A nanobody against an acidic face of a COQ10 START domain protein

How can a binder grip a surface where carboxylates lie among hydrophobic side chains? Those carboxylates give up water at a cost, and their neighbours need close nonpolar contact. That was the problem posed by a site, built mostly of strands, on the coenzyme Q-binding protein COQ10 START domain-containing protein from unclassified Gammaproteobacteria.

The target sequence, possibly one domain of the protein, was: MKRNFSIQRFITRRRDVIYSKIANFENYVNFVPGCSSAQLIEKNDDFEIGKLEFNFLIRNYSIKSKNVLSENSIEILQIEGPFDHFEGEWTIKKFGSESSEVNFHAEFELPFLLDNLLPDKAIETFFDKAIKGFIDELVNKKED

The starting nanobody was: EVQLVESGGGLVQAGGSLRLSCVASGINIDRLRMAWYRQPPGNERDWVATILLKVTVYADSVKGRFTVSRDNAKNTLYLQMNSLEPEDTATYYCWDRSNRIWGQGTLVTVSS

All structures and binding changes here were computed, and none was measured. Numbering runs sequentially along each chain, without an antibody scheme.

At the outset, the binder's CDR2 lay across the target's F47, V68 and L77, while CDR1 and CDR3 faced glutamates. Each trial was compared with the parent sequence, meaning the best design up to that point.

When the binder underwent R33->H in the first trial, its complex with the target was predicted to form more readily. This CDR1 arginine had leaned against the target's E87 in a salt bridge, whereas histidine offered a hydrogen bond. Perhaps the compact ring fitted with less strain. H33 entered the parent sequence.

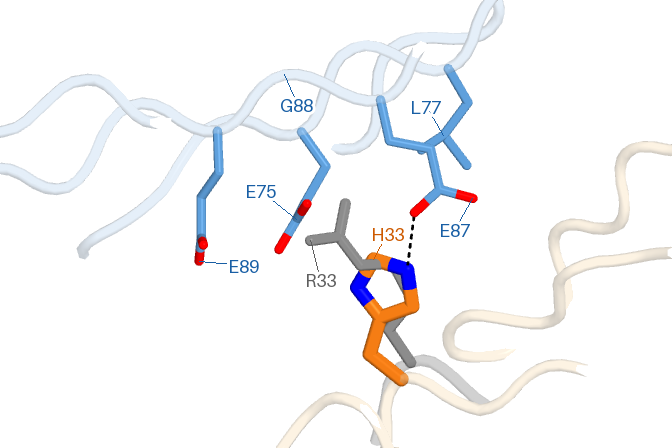
R33->H near the target's E75, E87 and E89, with the old side chain gray, the new one orange and target residues blue. Here and below, any dashes link polar atoms that lie close in one sampled model; the text counts only contacts that most of the models share.

With V57->F in CDR2, the binder was predicted to hold the target far more loosely. Valine had rested against the target's L77 and I79, and with phenylalanine the complex could not be modelled reliably. The ring may have been too large for this hydrophobic spot. V57 stayed.

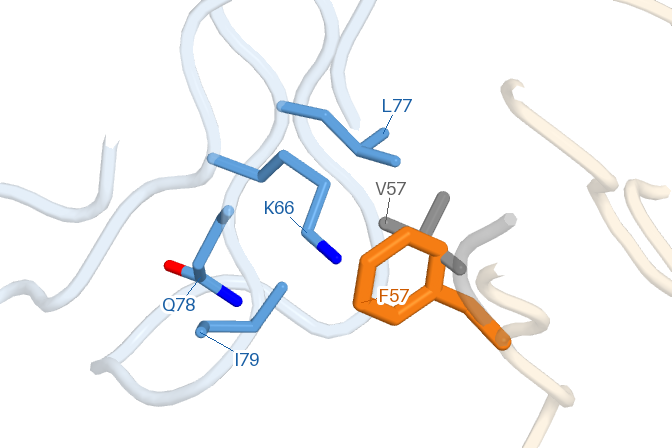
V57->F beside the target's K66, L77 and I79.

Carrying K54->R + R97->K, the binder rose in predicted affinity. In CDR2, lysine had merely touched the target's D46, and arginine added a salt bridge. In CDR3, R97 had paired with the target's E89 and E107, while lysine paired with E87 and E107. Both mutations kept a positive charge but moved it, and either could have supplied the gain. Both joined the parent sequence.

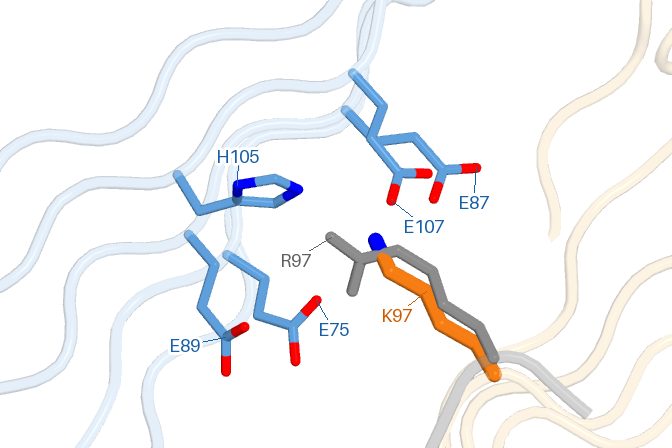
R97->K among the target's E87, E89 and E107.

After R54->Y + T56->N, the complex was expected to form far less readily. Binder R54 had supplied the salt bridge to the target's D46, and its CDR2 neighbour T56 a backbone hydrogen bond to K66. No dependable structure emerged to show which change mattered more, and the pair was dropped.

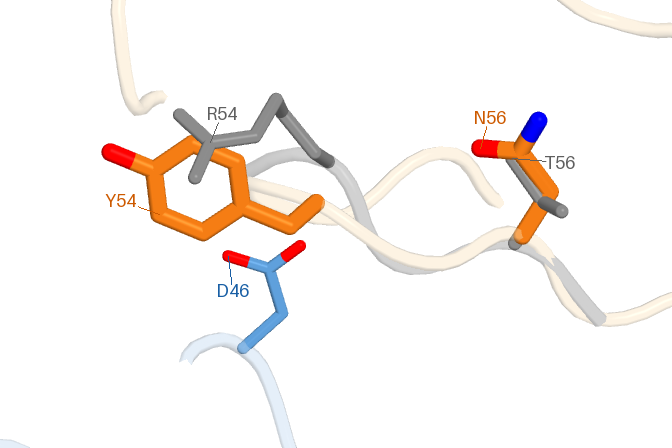
R54->Y + T56->N near the target's D46, overlaid on the parent's pose.

As for R54->N + V55->R, predicted binding was much looser. Binder V55, also in CDR2, had nestled among the target's D46, F47, K66 and V68. The variant's placement was uncertain, but it removed the charge at 54 and put a long cation in a partly hydrophobic niche beside a lysine. Neither mutation was kept.

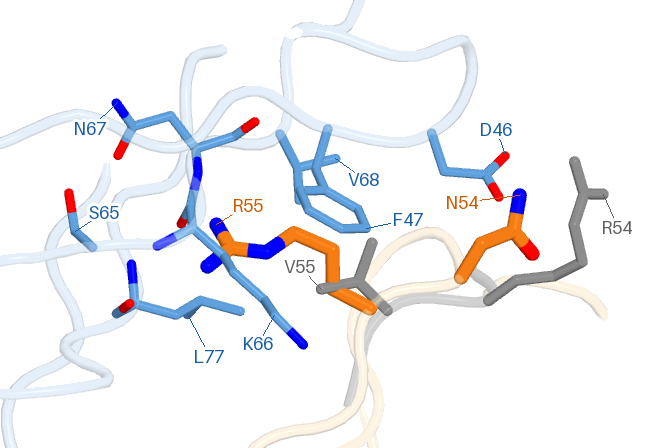
R54->N + V55->R overlaid on the parent's pose, near the target's D46, F47, K66 and V68.

With L53->F + R54->N, predicted affinity held about steady. In CDR2, L53 had only grazed the target's V68, and phenylalanine settled against it. Asparagine at 54 lost the salt bridge and scarcely reached the target's D46, so a gain may have offset a loss. This also cast suspicion on V55->R in the previous trial. The parent sequence stood.

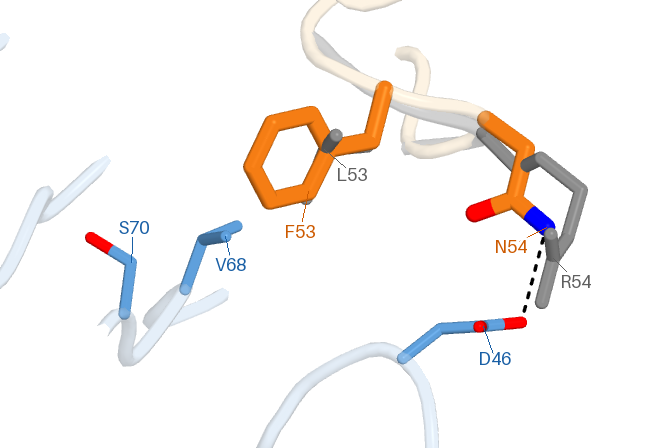
L53->F + R54->N near the target's D46, V68 and S70.

When the binder underwent V55->T, the modelled complex formed far less readily. Threonine is about valine's size, with a hydroxyl replacing a methyl. It touched and hydrogen-bonded to the target's K66, but lost D46, F47 and V68. The binder shifted, giving up its R54 salt bridge and T56 backbone hydrogen bond. Its R31 now paired with the target's D46, and its T50 and L52 met L77, evidently without making up the loss. Valine's nonpolar surface seemed to hold the loop in place, and it was retained.

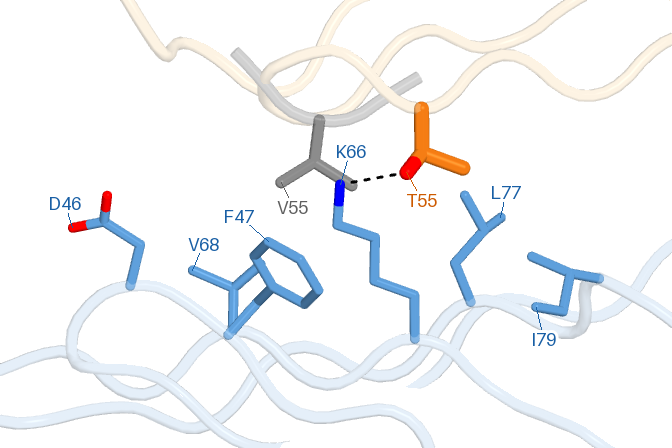
V55->T among the target's D46, F47, K66 and V68.

With H33->D + V55->I, the computed grip was far looser, and no arrangement was trustworthy. In the parent sequence, H33 now hydrogen-bonded to the target's E75 as well as E87, and aspartate would be expected to repel them. Isoleucine might also have crowded the valine niche, but the effects could not be separated. Both were discarded.

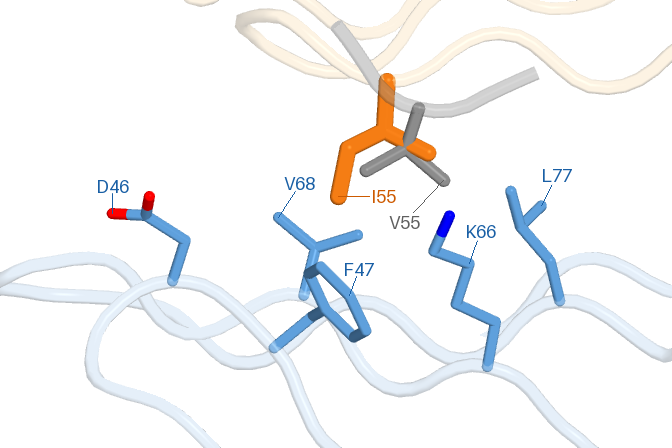
V55->I beside the target's F47, K66 and V68.

Given V55->P + K97->T, the binder fell steeply in predicted affinity. Proline could have distorted CDR2 where valine met the target's F47 and V68, and threonine could not reproduce the lysine's salt bridges to E87 and E107. With no reliable complex, these remained guesses, and the parent sequence was unchanged.

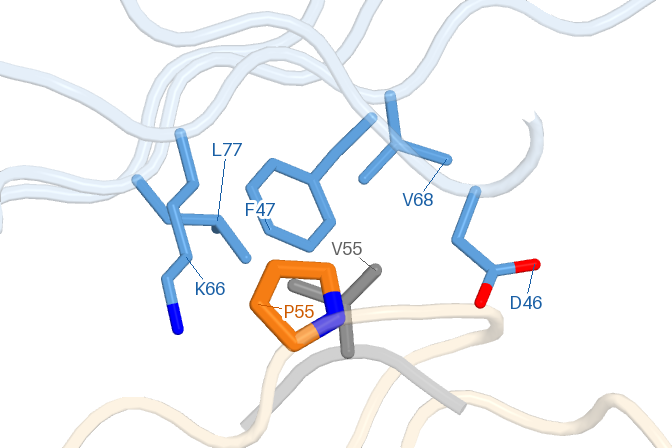
V55->P overlaid on the parent's pose, near the target's F47, K66 and V68.

After R54->Y alone, the complex was predicted to form less readily. Tyrosine still lay against the target's D46 but made no salt bridge, suggesting that charge counted beyond simple contact. The penalty was smaller than for R54->Y + T56->N, which implicated T56->N, at least in that combination. R54 stayed.

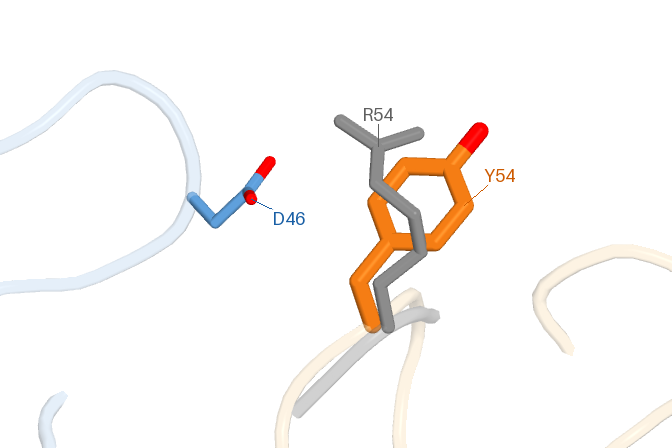
R54->Y next to the target's D46.

For L52->R + V55->M, predicted binding was far looser. Binder L52, in CDR2, had rested on the target's V68 and E75. Arginine might have reached the glutamate but would have suited V68 poorly, and methionine lengthened the side chain in the valine niche. No convincing complex resulted, and neither change was adopted.

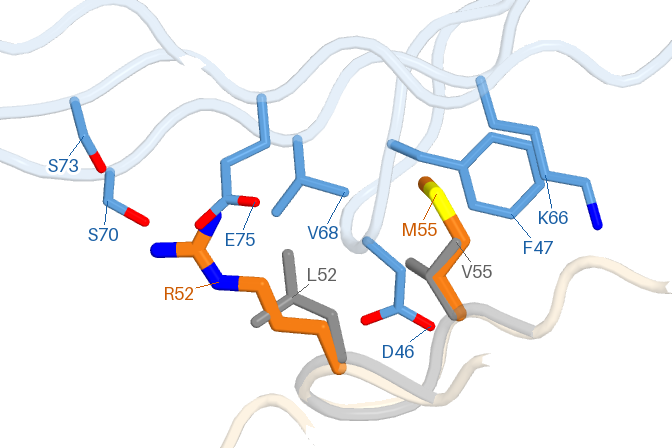
L52->R + V55->M overlaid on the parent's pose, near the target's F47, V68 and E75.

Carrying V55->F, the binder dropped sharply in expected affinity and could not be placed with confidence. Phenylalanine was nonpolar like valine, so the likely trouble was its bulk among the target's F47, K66 and V68. Taken with the threonine result, this suggested that both size and polarity mattered. V55 remained.

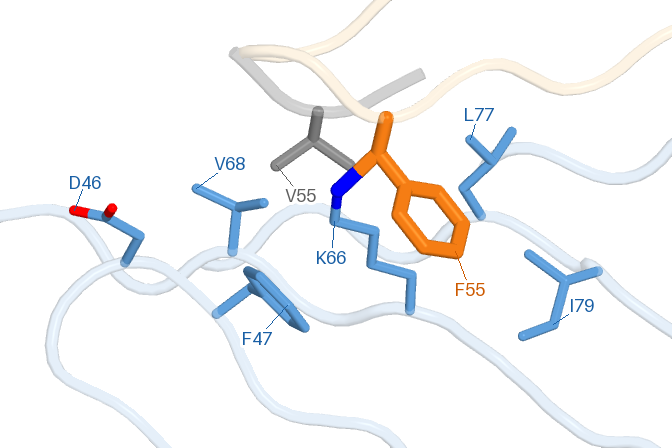
V55->F among the target's D46, F47, K66 and V68.

When the binder underwent T50->D, its complex was predicted to form far less readily. This CDR2 threonine had touched and hydrogen-bonded to the target's E87. The variant had no dependable structure, plausibly because it set one carboxylate against another. T50 was kept.

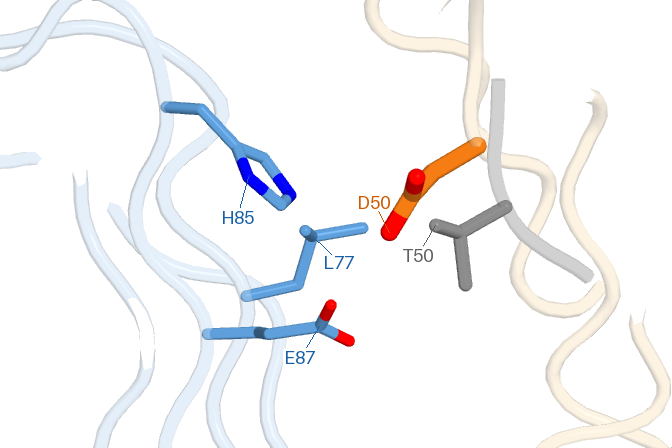
T50->D near the target's L77, H85 and E87.

With H33->R, a return to the starting residue, modelled binding was much looser. Arginine replaced histidine's hydrogen bonds with salt bridges to the target's E75, E87 and E89, which looked attractive. Yet binder K97 lost its bridge to E87, so the cations may have competed. The contacts did not fully explain so large a drop. Histidine stayed, favored here as in the first trial.

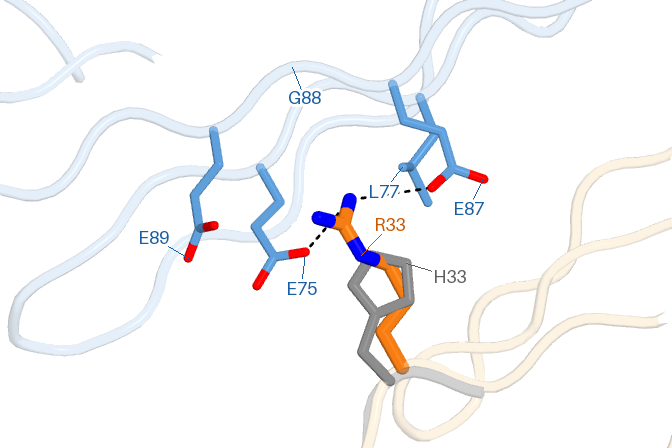
H33->R among the target's E75, E87 and E89.

Given T50->A + L52->F, predicted affinity fell a long way. Alanine lacked a hydroxyl for the target's E87, and phenylalanine brought extra bulk to leucine's seat on V68 and E75. The complex was too uncertain to assign blame, and both mutations were set aside.

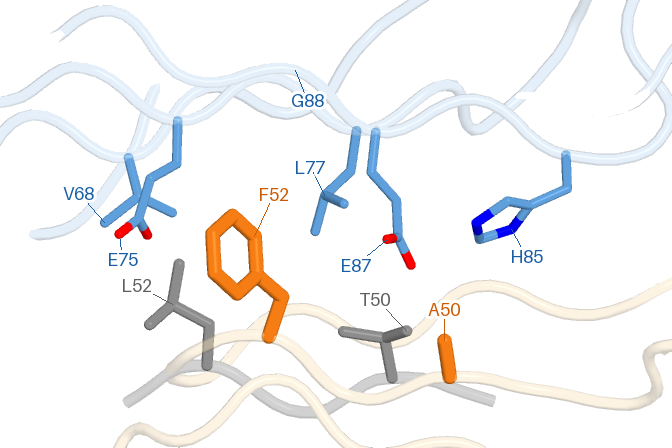
T50->A + L52->F near the target's V68, E75 and E87.

After H33->S + R54->N, the complex was expected to form far less readily. Serine, probably too short for the target's E75 and E87, made no lasting contact. Asparagine only brushed the target's D46, and binder K97 lost its bridge to E107. R54->N had been tolerated alongside L53->F, which pointed toward serine without isolating it. The parent sequence stood.

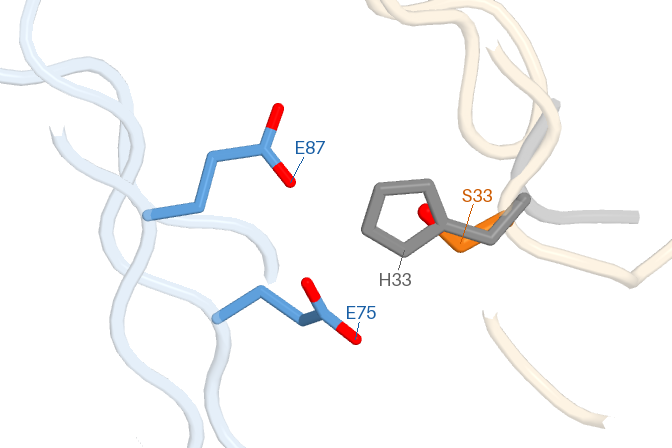
H33->S near the target's E75 and E87.

The best design overall carried R33->H + K54->R + R97->K. It was predicted to bind far better than the start, with moderate confidence in its interface.

Its sequence was: EVQLVESGGGLVQAGGSLRLSCVASGINIDRLHMAWYRQPPGNERDWVATILLRVTVYADSVKGRFTVSRDNAKNTLYLQMNSLEPEDTATYYCWDKSNRIWGQGTLVTVSS

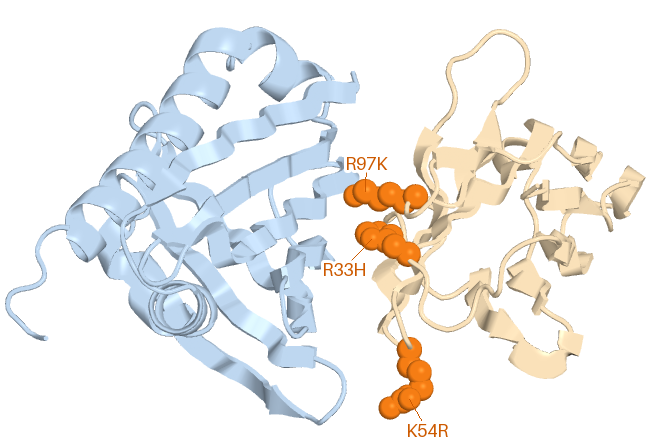
The final complex, target pale blue and binder pale orange, with side chains that differ from the start as orange spheres.

What did this target want? At its acidic residues, the predictions favored carefully placed donors and cations on the binder: histidine at 33 for E75 and E87, threonine at 50 for E87, and arginine at 54 for D46. Lysine at 97 paired with E87 and E107, though it was never tested alone.

At the target's hydrophobic patch, they favored modest aliphatic side chains, especially valine at binder position 55 against F47 and V68, and valine at 57 against L77. L52 and T56 also looked worth keeping, on evidence from paired mutations. The binder's framework added untested contacts, from Y37 to the target's K2, W47 to H85 and K63 to the backbone of I79.

The predictions argued against acids facing E87, aromatic rings at binder positions 55 or 57, a polar group at 55, and arginine at 33, however inviting its salt bridges looked.